# Changes to a helical minibinder against a Schlafen AlbA-2 domain

A phenylalanine, flanked by prolines in a surface loop, is the most distinctive residue of this site on a bacterial Schlafen AlbA-2 domain-containing protein. The binder is an 87-residue minibinder with three helices. All structures here are modelled, and every effect comes from comparing predicted interfaces rather than from measurement.

Target sequence: MIISALHTLIATGESLTLELKKSTAEKDRACRTLCAFANGGGGQVVFGVTPAGKIVGQMVTDRTLEELAQEFQGFEPPLFPQLQRVPVTVGMEVGLEVLLIRVERATHAPVSFRGIPCRSTPTS

Starting binder: MSRRRAARRRRAARRLQRMYREVLRMYQELQDALSTREAIRLLHRIHTAAMIVLSSPDLVDPDTIAALRRLVRRVRREAERAIARAR

A model of the two together, with the target as the first chain:
């Protein structure tokens, strides 16, 4: 994905198909949102972007990806998220990225996350 | 600066190549799965590991990327079929 496509995506704002998160520190809440998206029409979570749409980026390390993979184990039945990494420049900082996680509508709904069903119409 | 960046890229590339070999090993082990539940869990782990490799395609040989994309499609289909049978 190129940076202009990222800006276009962010400009649509949070919706039934898009959630913006500042960082993967919110991965648990993000997985609950992904579960809700999968029970609906699909959607994506974007890490490294504030809810207001400001690109702040984050470091994406092996530990970051391993912890995300561990969180994904909590989906039942399993989901098959797609991952994209987009390098970003924020001020003078280098090495920052935005991480996009996308799920399609689940073929085997309803999906739960860590034993909790997630409805397709979250308020945010 | 460019030497450190090149060294980090080489280390990342080696790590992704090891992860790709692990993906292939797990896929071979799938034939030895003792239950549908075990097979589904393994297929999910394979898919997640493959997505991590595919998230940095510039660090991995193009033929490997193409093979991995084909494997991901197969893994996804096999998992969906297994989940359907288990329900």
């Amino acid at each position: 994905m190129i940076i202009s496509a990222l800006h276009t995506l962010i400009a649509t704002g949070e919706s039934l198909t898009l959630e913006l998160k500042k960082s993967t520190a919110e991965k648990d809440r993000a997985c609950r949102t992904l579960c809700a998206f999968a029970n609906g029409g699909g959607g994506q979570v974007v890490f490294g972007v504030t809810p207001a749409g400001k690109i702040v980026g984050q470091m994406v390390t092996d530990r970051t990806l391993e912890e995300l993979a561990q969180e994904f184990q909590g989906f039942e039945p399993p989901l098959f998220p797609q991952l994209q990494r987009v390098p970003v420049t924020v001020g003078m900082e280098v090495g920052l990225e935005v991480l996009l996680i996308r799920v399609e509508r689940a073929t085997h709904a309803p999906v739960s996350f860590r034993g909790i069903p997630c409805r397709s119409t979250p308020t945010s | 600066m460019s030497r450190r960046r090149a060294a980090r890229r080489r280390r990342a590339a080696r790590r992704l190549q090891r992860m790709y070999r692990e993906v292939l090993r797990m896929y071979q082990e799938l034939q030895d799965a003792l239950s549908t539940r075990e097979a589904i869990r393994l297929l999910h782990r394979i898919h997640t590991a493959a997505m991590i490799v595919l998230s940095s395609p510039d660090l991995v040989d193009p033929d490997t990327i193409a093979a991995l994309r084909r494997l991901v499609r197969r893994v996804r289909r096999e998992a969906e079929r297994a989940i359907a049978r288990a329900r």

That phenylalanine is the target's F80, initially surrounded by binder residues H44, H47, R76, A79 and I83. Binder helix 2 continues across the target's L65 and A69, in a helix, and Q82, L83 and R85, in a strand. Each variant is made from the running best and compared with it.

## D63G

D63G is predicted to be neutral. Neither aspartate nor glycine makes steady contact with the target from this position in binder helix 3, so the lost charge has no partner to miss it. The starting design remains the running best.

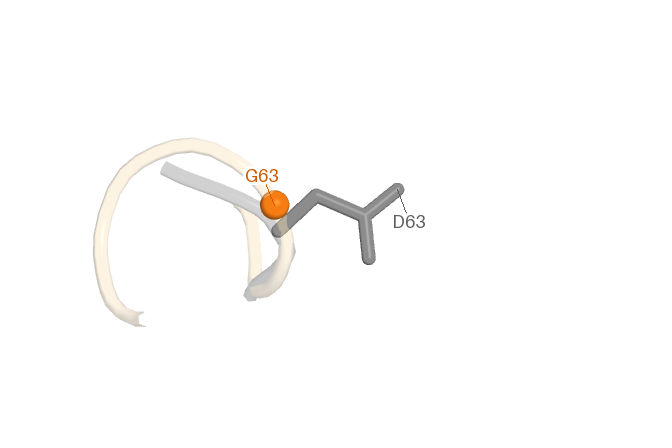
The binder's D63G, with the old side chain gray and the new one orange; target residues, blue in these close-ups, are too distant to appear here. Throughout, dashed lines are the polar contacts of just the one model drawn; only those that persist from model to model count as bonds in the text.

## M51L and S55F

Together, M51L and S55F come out far behind in the prediction. In binder helix 2, M51 rests against the target's Q82 and L83, and S55 against L83 and R85. The variant cannot be placed reliably on the target. A phenyl ring may be too bulky beside the strand, but the branched leucine could also contribute. Both changes are dropped.

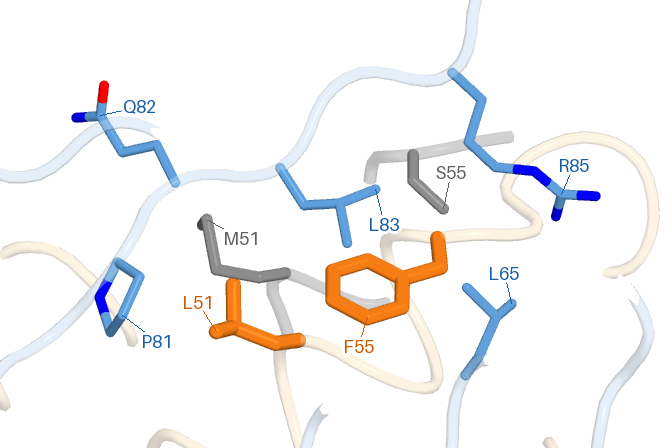
M51L and S55F beside the target's L65, Q82, L83 and R85.

## I83V

With I83V, the modelled interaction gets weaker. The isoleucine in binder helix 3 touches the target's P78, F80 and H108, whereas valine reaches only H108. One carbon shorter, it seems unable to span this loop surface, and I83 stays.

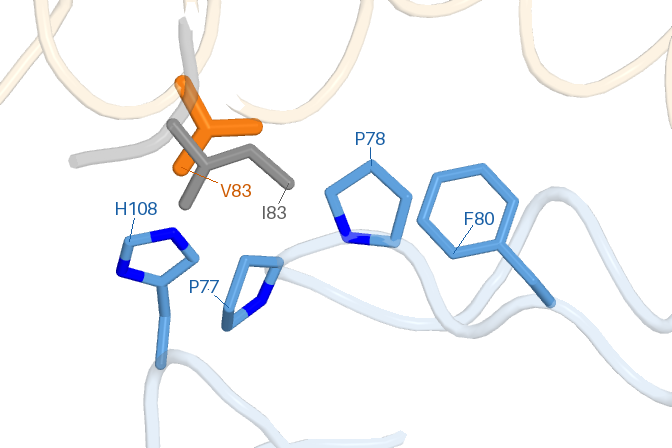
I83V near the target's P78, F80 and H108.

## I65V

The I65V variant ranks higher. Position 65 of binder helix 3 has no steady target contact before or after, so the contacts do not explain the gain. An adjustment within the binder is possible. This variant becomes the running best.

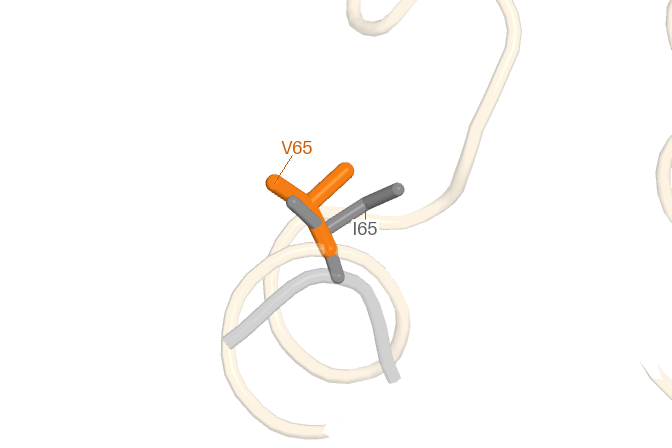
I65V, with no target residue close enough to draw.

## I83L

I83L is predicted to be strongly deleterious. Leucine keeps the contact with the target's H108 but loses P78 and F80, and binder R76 also leaves F80. New contacts, from binder H44 to target Q73 and binder S56 to target R85, do not compensate. Because leucine and isoleucine are the same size, branching shape probably matters here as well as reach. The change is discarded.

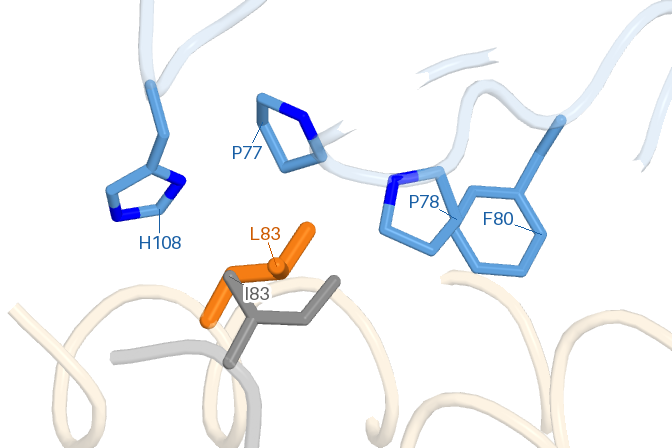
I83L facing the target's P78, F80 and H108.

## R76N

The R76N variant is expected to be a much weaker binder. From helix 3, arginine lies against the target's F80 and forms a salt bridge with E104. Short, uncharged asparagine only grazes the ring and has no salt bridge. Some hydrogen bonds appear elsewhere, but binder S55 loses target L83 and binder I83 loses target P78. Length and positive charge both look useful, so R76 is retained.

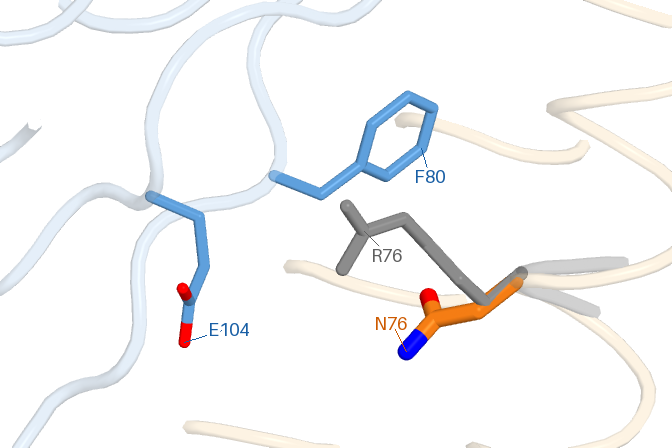
R76N with the target's F80 and E104.

## S55R and R87W

The pair S55R and R87W ranks far lower. In the running best, binder S55 nestles against the target's L83 and R85, with a hydrogen bond between its backbone and that of R85. Binder R87, at the chain's end, touches and hydrogen-bonds to target H108. The variant has no dependable binding arrangement. Crowding at the strand is plausible, though the two effects cannot be separated. Neither change is kept.

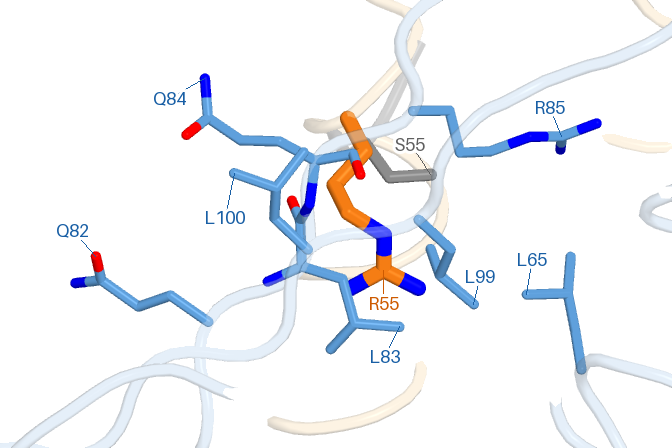
S55R laid onto the earlier design's pose, near the target's L65, L83, Q84 and R85.

## S55N

S55N alone makes the modelled interaction much weaker. Asparagine still touches the target's L83 and has a hydrogen bond to R85, but the backbone-to-backbone pairing is gone. Binder M51 also loses target Q82, while binder H44 gains target Q73. Even a modest enlargement seems to disturb the close approach of helix 2 to the strand, which fits the phenylalanine and arginine variants too. Serine stays.

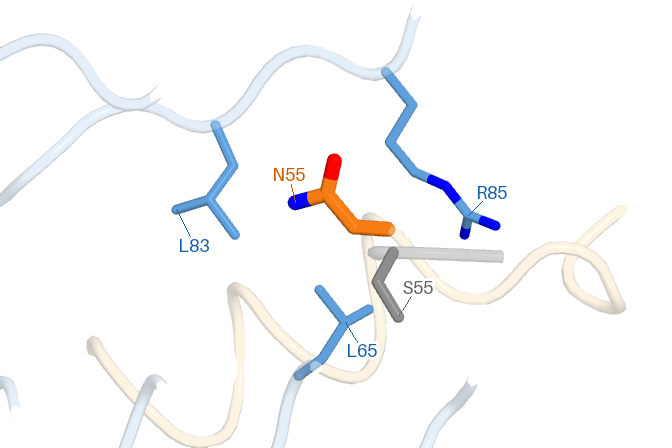
S55N near the target's L65, L83 and R85, with the old binder laid onto the new pose.

## H47F and I52V

Combining H47F and I52V is predicted to be deleterious. Both sit in binder helix 2. F47 adds the target's P81 to the existing F80 contact, and V52 still touches target L65. Elsewhere, new hydrogen bonds form, but binder H44, S55 and I83 lose target F72, L83 and F80, respectively. The lost packing may outweigh the gains, without pointing to either change individually. The running best is unchanged.

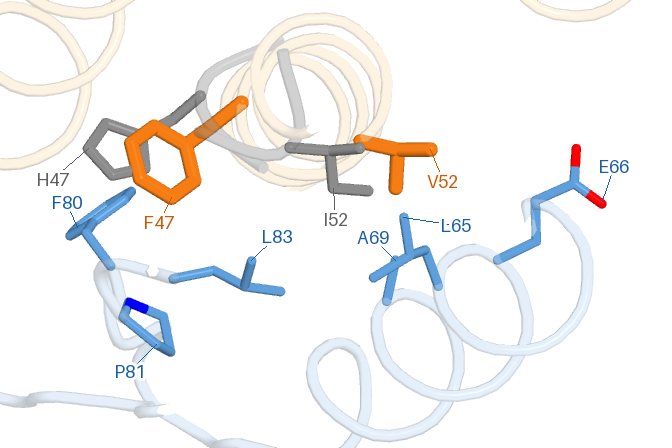
H47F and I52V among the target's L65, A69, F80 and P81.

## E29D

E29D comes out about level in the prediction. It shortens an acidic side chain in binder helix 1 while preserving the charge, and neither version steadily touches the target. It is not carried forward.

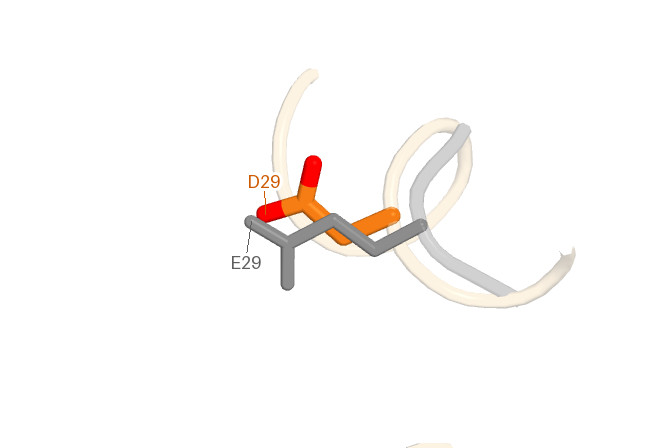
E29D, with no target residue within drawing distance.

## R76K and A79V

With R76K and A79V, the design falls far behind in the prediction. In binder helix 3, lysine preserves the contact with target F80 and the salt bridge with E104, and valine touches F80 as alanine does. However, binder I83 loses F80, and binder H44 trades target F72 for Q73. The larger valine might hold the helix away from the loop, although this pair cannot establish that. The variant is set aside.

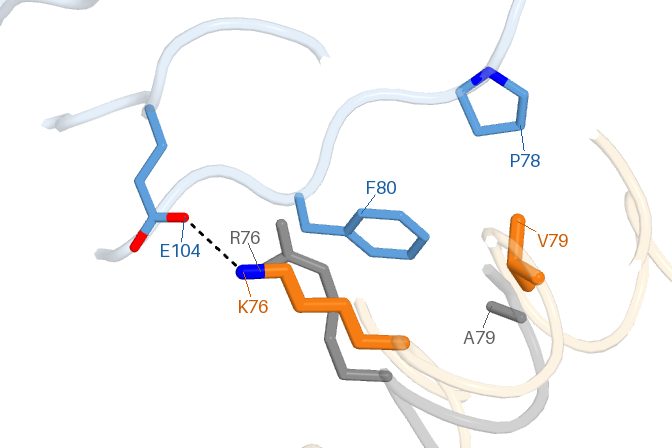
R76K and A79V around the target's P78, F80 and E104.

## I52M and S55N

A much weaker binder is expected from I52M with S55N. The changes replace binder I52, which touches target L65, and S55, which lies against the target strand. No reliable placement emerges for the variant. S55N is already unfavorable alone, so this says little about methionine, and both original residues remain.

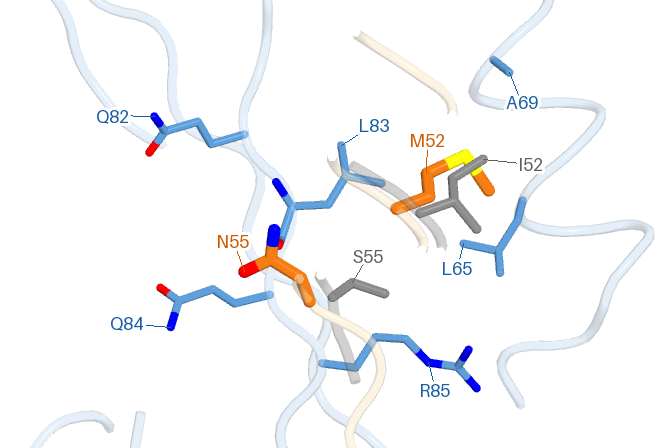
I52M and S55N laid onto the earlier design's pose, near the target's L65, A69, L83 and R85.

## R15Y and R76K

R15Y with R76K comes out ahead in the prediction. In binder helix 1, R15 forms a salt bridge with the target's D62. Tyrosine instead lies against D62 and L65, and binder R18 takes over the salt bridge. K76 keeps target F80 and E104, while binder I83 loses F80.

The likely advantage is added aromatic packing with the charge pairing preserved, though neither change is tested alone. Lysine evidently can be accommodated at 76, which strengthens the suspicion of A79V in the earlier pair. Both changes enter the running best.

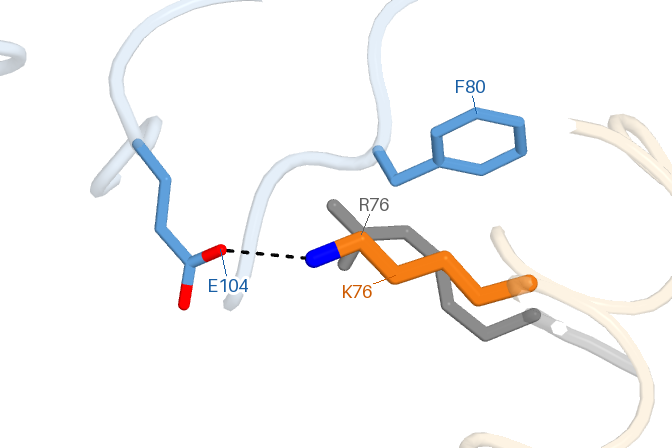
R76K beside the target's F80 and E104.

## Q17M and T64I

Q17M and T64I together are predicted to be beneficial. They make positions in binder helices 1 and 3 more hydrophobic, and neither position steadily contacts the target before or after. Binder Y15 gains a hydrogen bond to target E66, so the effect may be indirect, but the contacts do not show which change is responsible. The pair is carried forward.

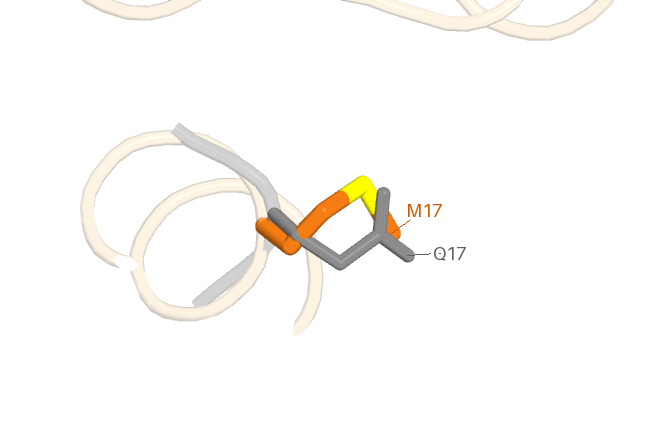
Q17M, with no target residue near enough to show.

## I83K

The I83K variant ranks far lower. Binder I83 rests on the target's P78 and H108, whereas lysine finds no steady contact and the binder adopts a different pose. A flexible, charged side chain seems a poor replacement on this patch, consistent with the close fit suggested by valine and leucine. Isoleucine is retained.

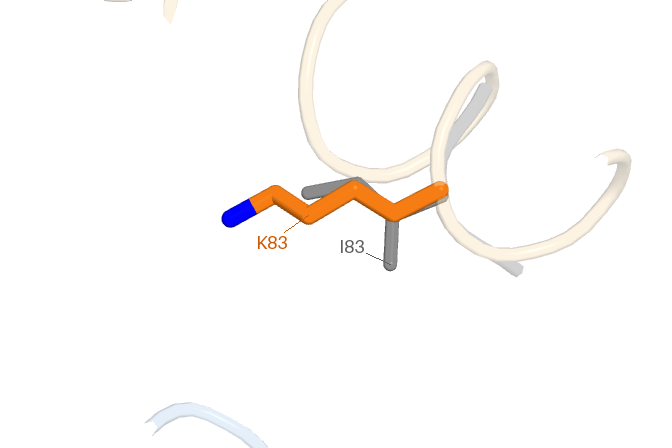
I83K with the old binder laid onto the new pose and no target residue close enough to draw.

## S56R

S56R makes the modelled interaction stronger. In the binder loop after helix 2, serine only brushes the target's R85. Arginine lies along R85 and reaches target E97 to form a salt bridge. These gains apparently outweigh the nearby like charge and the loss of binder I40's contact with target P78. The change joins the running best.

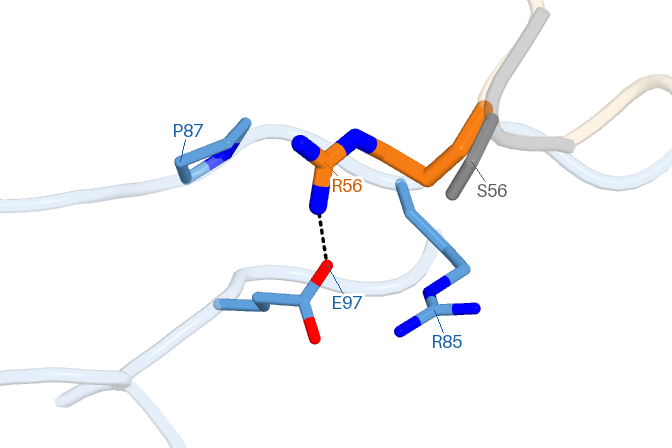
S56R with the target's R85, P87 and E97.

## The final design

The best design overall carries R15Y, Q17M, S56R, T64I, I65V and R76K. It ranks far higher than the start, and its predicted interface is confident.

Final binder: MSRRRAARRRRAARYLMRMYREVLRMYQELQDALSTREAIRLLHRIHTAAMIVLSRPDLVDPDIVAALRRLVRRVKREAERAIARAR

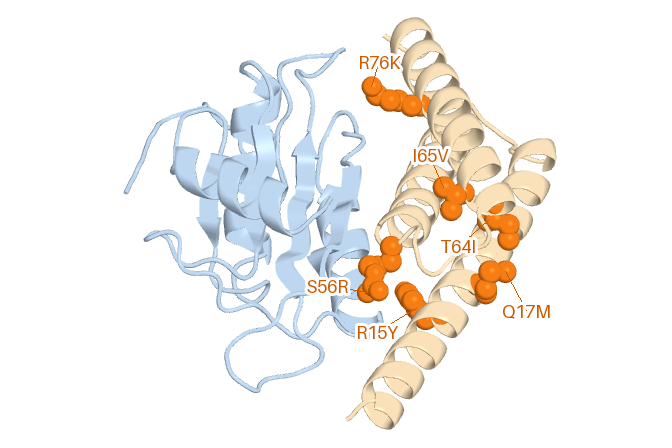
The final complex, with the target pale blue, the binder pale orange and the side chains that differ from the start as orange spheres.

## What this target wants from a binder

At the target's F80 loop, the predictions favor a closely fitted surround of binder H44, H47, A79 and a long, positive side chain at 76 that also reaches target E104. Binder position 83 suits isoleucine, against target P78 and H108. Valine, leucine and lysine there are all disfavored, as is asparagine at 76, and extra bulk at 79 is suspect.

Along helix 2, binder T48, M51 and I52 cover target A69, Q82 and L65, although their individual preferences remain untested. The predictions favor a small serine at binder position 55, where the backbone pairs with target R85, and every variant that enlarges it ranks far lower. Next door, at 56, they favor an arginine that reaches target E97.

At the target helix, the favored arrangement has binder Y15 against target D62, L65 and E66, with binder R18 pairing with D62. Binder V65 and the M17 and I64 pair also help in the predictions, for reasons that direct contacts leave unresolved.